The target is acylphosphatase.

Target sequence: MNQTKPVKKHVYISGRVQGVGFRSFLKSNAARIGINGWVKNLPDGRVEAVFAGEKEKVARILQLAKEGPAWARVDNIEEEDQPYKNDYNGFKIKF

Starting minibinder sequence: SLTPDEIEVRNLAGDIAYLARELKMNRERFMRELAEIIRRYLSGEISAREAVAELRRLNARADAALMRERQ

Predicted starting complex, target first:
């Protein structure tokens, strides 16, 4: 059971989540864990991200996102499963 | 109201400050470089768009530095 079906989660993170290093926090941890995808700030104040990879690794980055970096206050995360297509090479901050 | 570039200046400054706080080495250098970019932006020496470009490069350098420390 060391190799699981890869998954893709699309998330919206609400709270005090911009200007607190959230994008850098997620990029750094995604690279360390081995998660592909992206993160961006939305004009409405939320952070939007896609996490793609092994199920267990995606679960780990989601848990980190729920905690956030020290200066963040995460009020809510909306999650949506999406079909995995191996669409991403690495994890990037989008602008 | 702020333009998208003006908003991004603030967001990038927060991102870089986060990375600098996580560093064991060169933290002061990254904070000083951040402060200089912000000073030039607030004084009108560079535009918001120019500041975003400089801040993105500084962010990339700080991120790479932190990844090296964690290896």
């Amino acid at each position: 059971m060391n190799q699981t079906k890869p998954v893709k989660k699309h998330v919206y993170i609400s709270g005090r989540v911009q200007g607190v290093g959230f994008r850098s926090f997620l990029k750094s941890n995604a690279a360390r864990i081995g998660i592909n995808g992206w993160v961006k700030n939305l004009p409405d104040g939320r952070v939007e991200a896609v996490f793609a990879g092994e199920k267990e690794k995606v679960a780990r980055i989601l848990q980190l996102a729920k905690e956030g970096p020290a200066w963040a206050r995460v009020d809510n995360i909306e999650e949506e499963d999406q079909p995995y297509k191996n669409d991403y090479n690495g994890f990037k901050i989008k602008f | 109201s702020l333009t998208p570039d003006e908003i991004e200046v603030r967001n990038l400054a927060g991102d870089i400050a986060y990375l600098a706080r996580e560093l064991k080495m060169n933290r002061e250098r990254f904070m000083r470089e951040l402060a200089e970019i912000i000073r030039r932006y607030l004084s009108g020496e560079i535009s918001a768009r120019e500041a975003v470009a400089e801040l993105r490069r500084l962010n990339a350098r700080a991120d790479a530095a932190l990844m090296r420390e964690r290896q």

All structures and changes in binding described here are computed predictions, not measurements.

## Mutant 1: E22Q, M25F, M67E

With E22Q, M25F and M67E, the binder ranks about the same as the starting design, which remains the incumbent. Binder positions 22, in helix 1, and 25, in a loop, make no lasting contact before or after replacement. In helix 3, M67 only grazes target A31, and glutamate gives up that touch at no apparent cost.

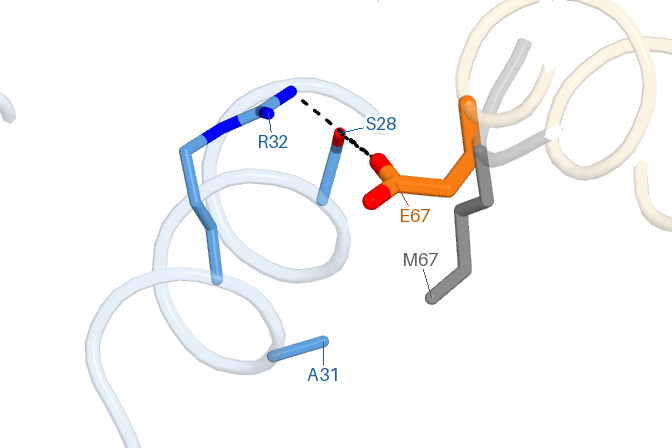
M67E near target S28, A31 and R32, with the old side chain gray, the new one orange and target residues blue. These views use one predicted model apiece and draw its polar contacts as dashes; a bond that most other predictions lack is treated as absent in the text.

## Mutant 2: R10P, A65S, M67E

Combining R10P in helix 1 with A65S and M67E in helix 3 is predicted to weaken binding. The original residues offer little contact: R10 brushes target G19, M67 brushes target A31, and A65 engages nothing. Yet the mutant cannot be placed reliably on the target. Proline and serine can both destabilize helices, but no single replacement can be blamed.

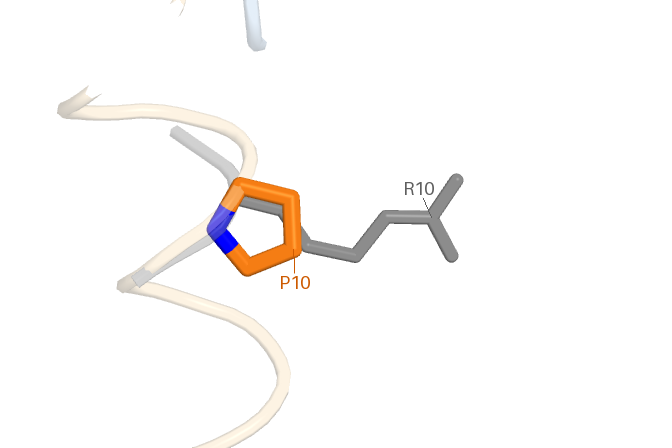
R10P, with the mutant overlaid on the incumbent's pose.

## Mutant 3: D15N

D15N, in helix 1, ranks worse. The incumbent's aspartate forms a salt bridge with target R23, whereas the mutant has no dependable binding pose. Asparagine keeps nearly the same shape without the negative charge, which suggests that charge matters here.

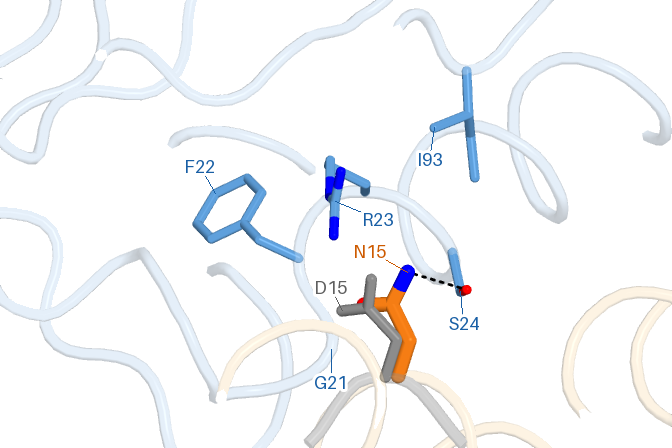
D15N beside target G21, F22, R23, S24 and I93.

## Mutant 4: R21Q, M31L, R70Q

R21Q, M31L and R70Q leave predicted binding essentially unchanged and are not kept. Binder position 21 stops packing against target W71, while position 31, in helix 2, stays out of contact. R70Q gives up a hydrogen bond to target S28 but also removes a positive charge near target R32. These effects may offset one another, or each may be small.

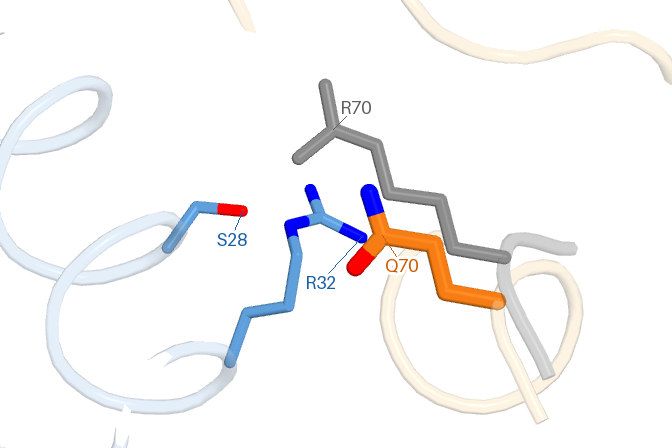
R70Q beside target S28 and R32.

## Mutant 5: R10P

R10P alone is predicted to bind better and becomes the incumbent. Proline, like the arginine before it, only skims target G19, but binder A17 now rests against target W71. Proline's restricted backbone may adjust how helix 1 sits, although its own contact does not explain the gain. Mutant 2's setback therefore seems to involve its other replacements, alone or combined with proline.

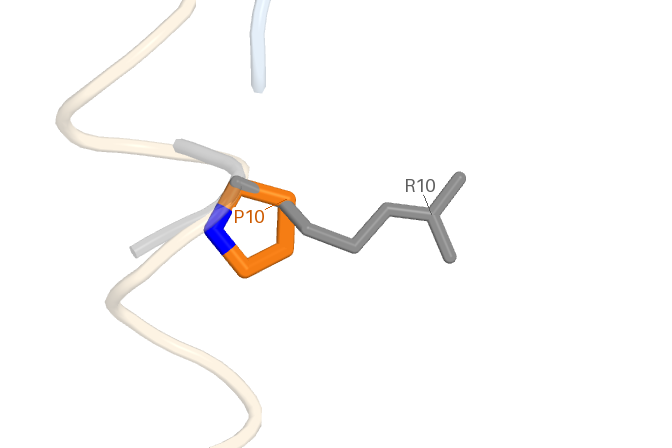
R10P, with no target residue close enough to draw.

## Mutant 6: R49E

The helix 3 replacement R49E ranks far worse. Binder R49 has no persistent partner on the target, yet reversing its charge leaves the complex uncertain. The contacts do not explain this; altered overall charge or disturbed interactions within the binder are possibilities.

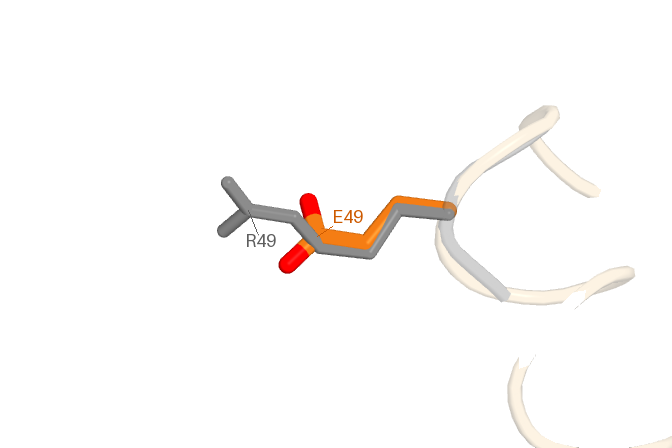
R49E, superimposed on the incumbent's pose.

## Mutant 7: D15W

D15W is predicted to weaken binding greatly. Aspartate both lies against target R23 and pairs with its charge, and with tryptophan no convincing pose emerges. The large, neutral ring cannot supply the salt bridge and may also crowd the site.

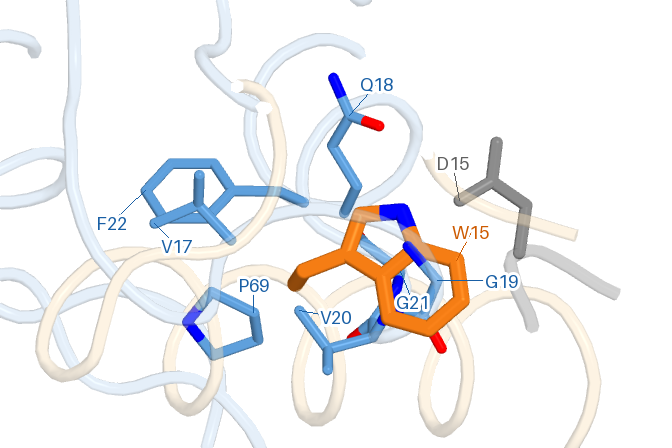
D15W overlaid on the incumbent's pose, with target V17 through F22 and P69.

## Mutant 8: M31L

On its own, M31L ranks about level with the incumbent and is not carried forward. Neither methionine nor leucine holds a contact with the target, so this exchange of similar hydrophobic side chains in helix 2 appears to be tolerated.

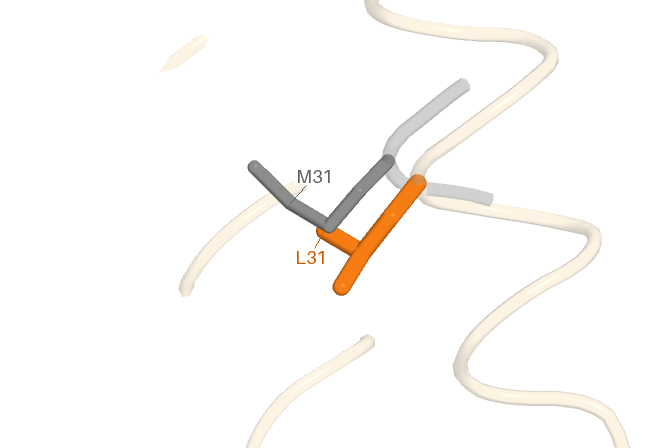
M31L, with no target residue near enough to show.

## Mutant 9: L19I, R21N, R70E

The mutant carrying L19I, R21N and R70E is predicted to bind worse. Isoleucine preserves the packing against target S24, but binder position 21 loses target W71 and position 70 loses its hydrogen bond to target S28. Mutant 4 tolerates similar losses, so they are an incomplete explanation. The weaker helix preference of isoleucine and asparagine might contribute.

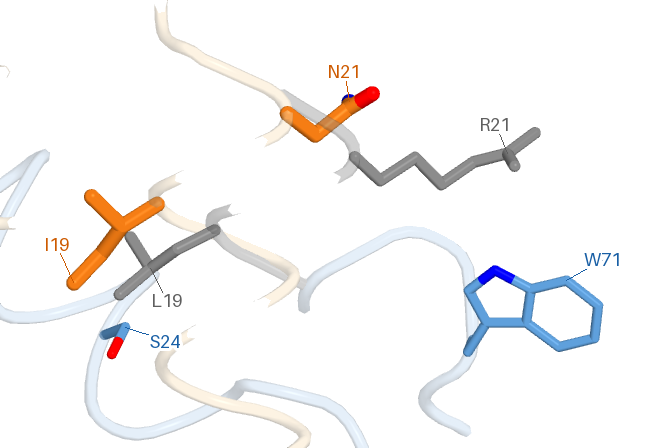
L19I and R21N with target S24 and W71.

## Mutant 10: Y18T

Y18T, in helix 1, ranks far worse. The tyrosine spreads across target G21, S24, F25 and P69, and without it the binder's placement becomes unreliable. Threonine is probably too short to cover a patch that suits a broad aromatic ring.

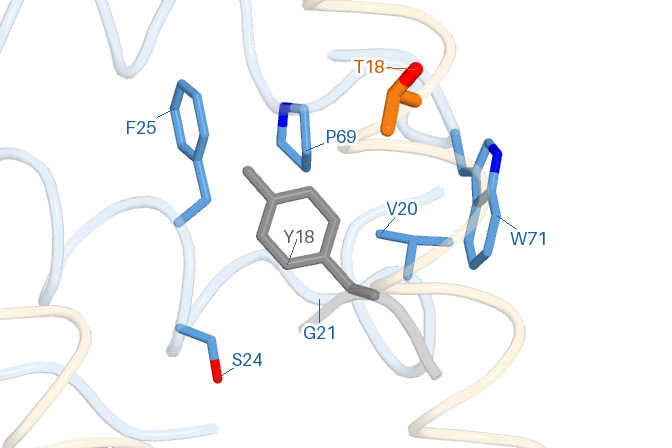
Y18T laid onto the incumbent's pose, near target G21, S24, F25 and P69.

## Mutant 11: D15Q

With D15Q, the design is predicted to bind far worse. Aspartate's packing and salt bridge with target R23 give way to a poorly defined complex. Glutamine is polar but uncharged, so, as with asparagine, the ability to form hydrogen bonds seems insufficient here.

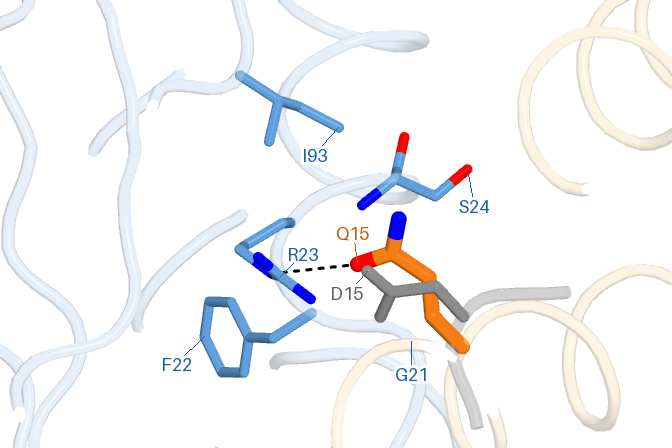
D15Q beside target G21, F22, R23, S24 and I93.

## Mutant 12: G14N

G14N, also in helix 1, is predicted to weaken binding. Glycine lightly touches target G19, V20, G21 and W71; asparagine presses against G19 and hydrogen bonds to its backbone. Elsewhere, the backbone of binder D15 gains a hydrogen bond to target S24 and binder D63 gains packing with target K27, while binder A17 loses target W71. Added contacts need not help: a side chain here may keep the helix from settling closely against the target loop.

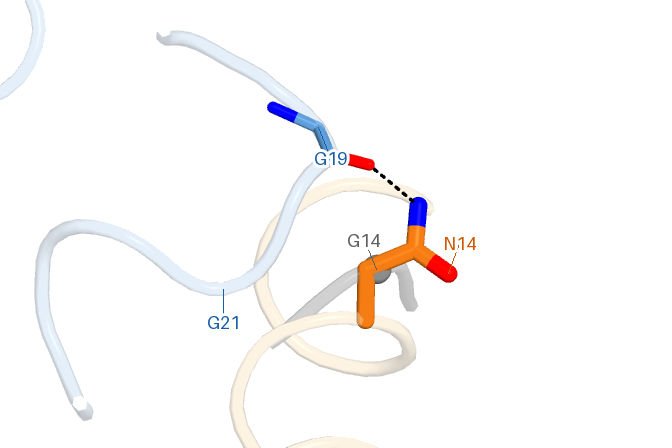
G14N next to target G19 and G21.

## Mutant 13: D15I

D15I ranks far worse than the incumbent. Where aspartate pairs with target R23, isoleucine offers only a branched hydrocarbon, and no trustworthy pose results. Hydrophobic bulk apparently cannot stand in for the charge pair.

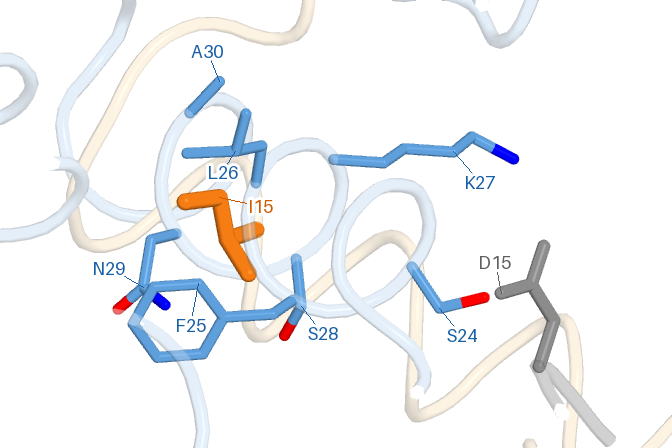
D15I superimposed on the incumbent's pose, with target S24 through A30.

## Mutant 14: E8K, N11D, Y18N

Together, E8K, N11D and Y18N in helix 1 are predicted to weaken binding sharply. In the incumbent, E8 forms a salt bridge with target R23 and leans on target F95, N11 hydrogen bonds to the backbone of target G19, and Y18 covers the patch around target F25. The mutant's pose is unresolved. Lysine could repel R23, aspartate lacks asparagine's hydrogen bond donor, and Y18N removes the ring, so any of them could contribute.

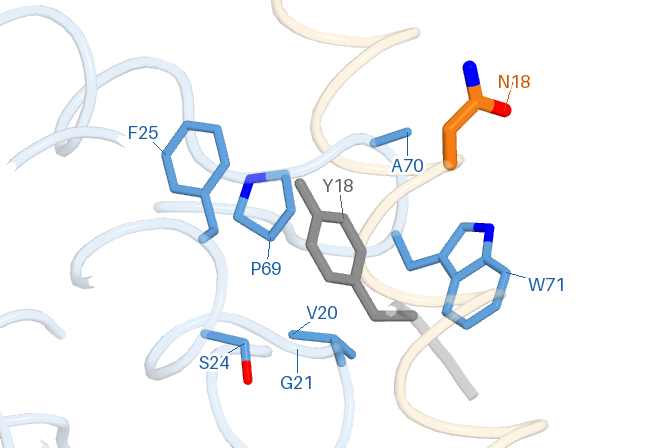
Y18N overlaid on the incumbent's pose, near target G21, S24, F25 and P69.

## Mutant 15: D15E, L19F, R70Q

The combination of D15E, L19F and R70Q ranks far worse. The original residues meet target R23, S24 and S28, respectively, but the mutant has no reliable arrangement. Glutamate retains the charge, so its extra length may be a problem, or phenylalanine may crowd target S24. These possibilities cannot be separated here.

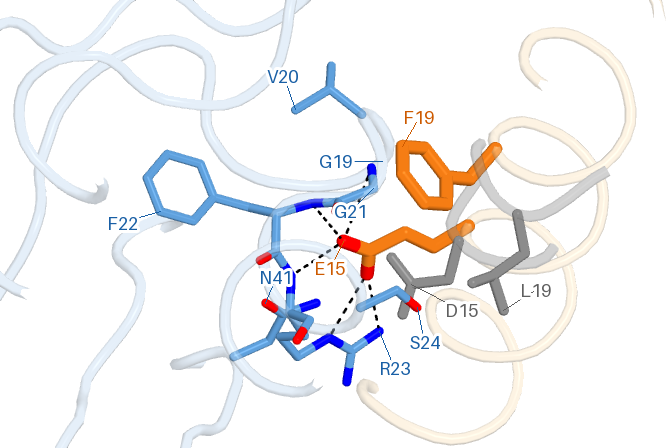
D15E and L19F with target G19 through S24 and N41.

## Mutant 16: M31L, N59H, D63E

With M31L, N59H and D63E, the design is predicted to bind far better, and all three join R10P in the new incumbent. In helix 3, histidine turns a glancing contact with target S24 into a hydrogen bond. The longer glutamate keeps the salt bridge to target K27 and adds packing against it. Binder D15 also gains a hydrogen bond to the backbone of target S24, while binder A17 leaves target W71.

Since M31L makes no contact and is neutral alone, the gain probably comes from one or both helix 3 replacements.

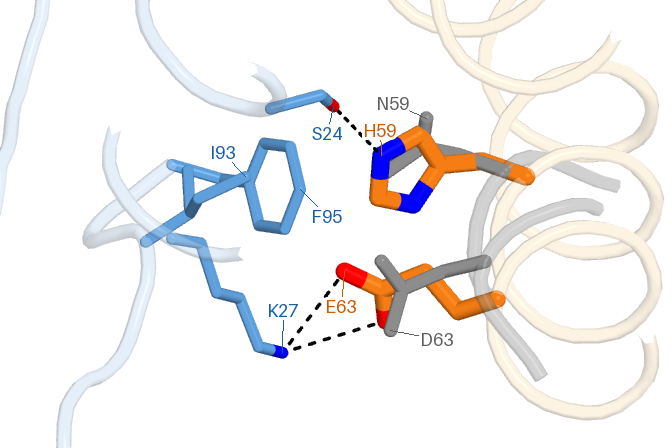
D63E and N59H with target S24, K27, I93 and F95.

## Mutant 17: L31F, H59N, E63V

L31F, H59N and E63V are predicted to weaken binding greatly. Valine still lies against target K27 but cannot form the salt bridge, whereas asparagine keeps a hydrogen bond to target S24. Binder D15 now bonds to S24 through its own backbone instead of the target's, and binder M67 settles against target A31. The missing charge pair is a plausible cause, though losing histidine may matter, and F31, still out of contact, could disturb the binder's fold.

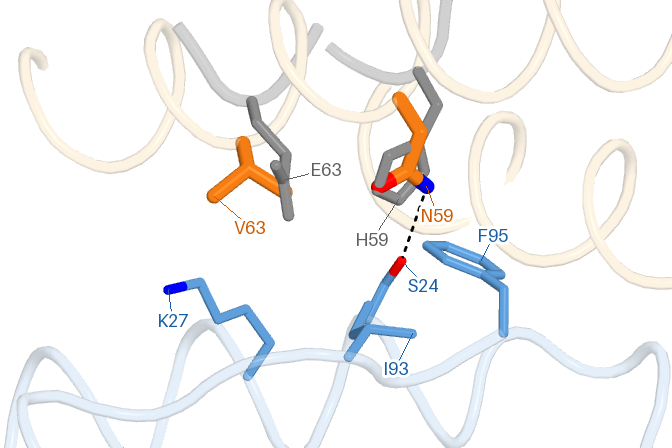
H59N and E63V with target S24, K27, I93 and F95.

## Mutant 18: G14E, M25D, A48K

The mutant with G14E, M25D and A48K ranks far worse. Its position on the target is uncertain. Of the original residues, only G14 touches the target, lightly, at G19, V20 and G21. Together with G14N, this suggests limited room for a side chain there, although the new charges in the binder's loop and helix 3 may share responsibility.

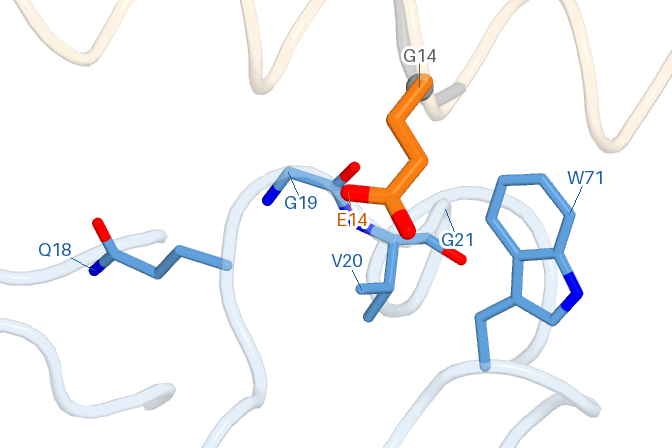
G14E laid onto the incumbent's pose, with target Q18 through G21 and W71.

## Mutant 19: R56E, H59L, R70K

With R56E, H59L and R70K, all in helix 3, the design is predicted to bind far worse. In the incumbent, R56 lies against target F95, H59 hydrogen bonds to target S24, and R70 just reaches target S28. No credible pose remains. Glutamate is a poorer partner for an aromatic face than arginine, and leucine's side chain cannot hydrogen bond, so either could underlie the loss.

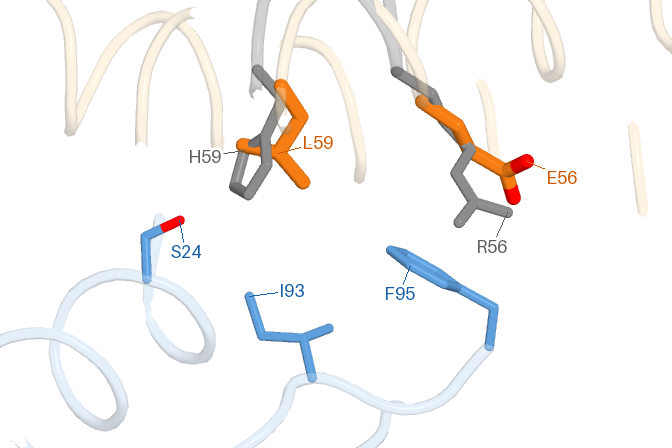
H59L and R56E overlaid on the incumbent's pose, with target S24, I93 and F95.

## The final design

The best design overall is mutant 16. It carries R10P, M31L, N59H and D63E and is predicted to bind far better than the starting design, with a confidently modelled interface.

Final sequence: SLTPDEIEVPNLAGDIAYLARELKMNRERFLRELAEIIRRYLSGEISAREAVAELRRLHARAEAALMRERQ

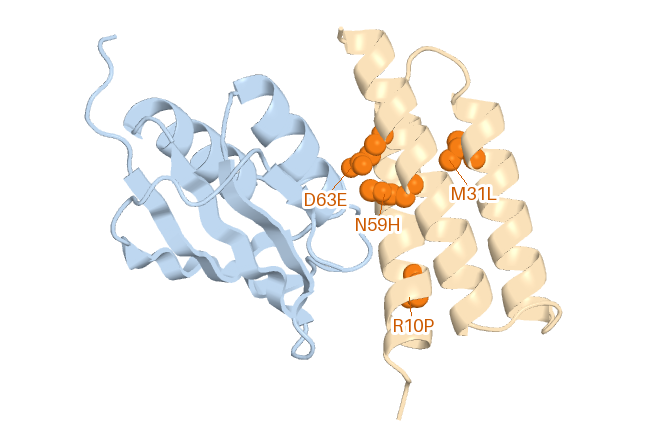
The final complex, with the target pale blue, the binder pale orange and side chains that differ from the start as orange spheres.

## What this target wants

In binder helix 1, the predictions favor aspartate at 15, paired with target R23, and a broad aromatic side chain, here tyrosine, at 18, covering target G21, S24, F25 and P69. Single replacements support both, as they do glycine at 14 and proline at 10. Around them, binder E8 also pairs with target R23, N11 bonds to the backbone of target G19, and L12 and L19 pack against target F95 and S24, respectively.

In helix 3, the predictions favor arginine at 56 against target F95, histidine at 59 bonding to target S24, and glutamate at 63 reaching target K27, although this evidence comes only from combined replacements.

They argue against neutralizing binder D15, shrinking Y18, enlarging G14 or, less certainly, making 59 and 63 hydrophobic. They also disfavor reversing the charge of binder R49, even though it has no steady contact with the target.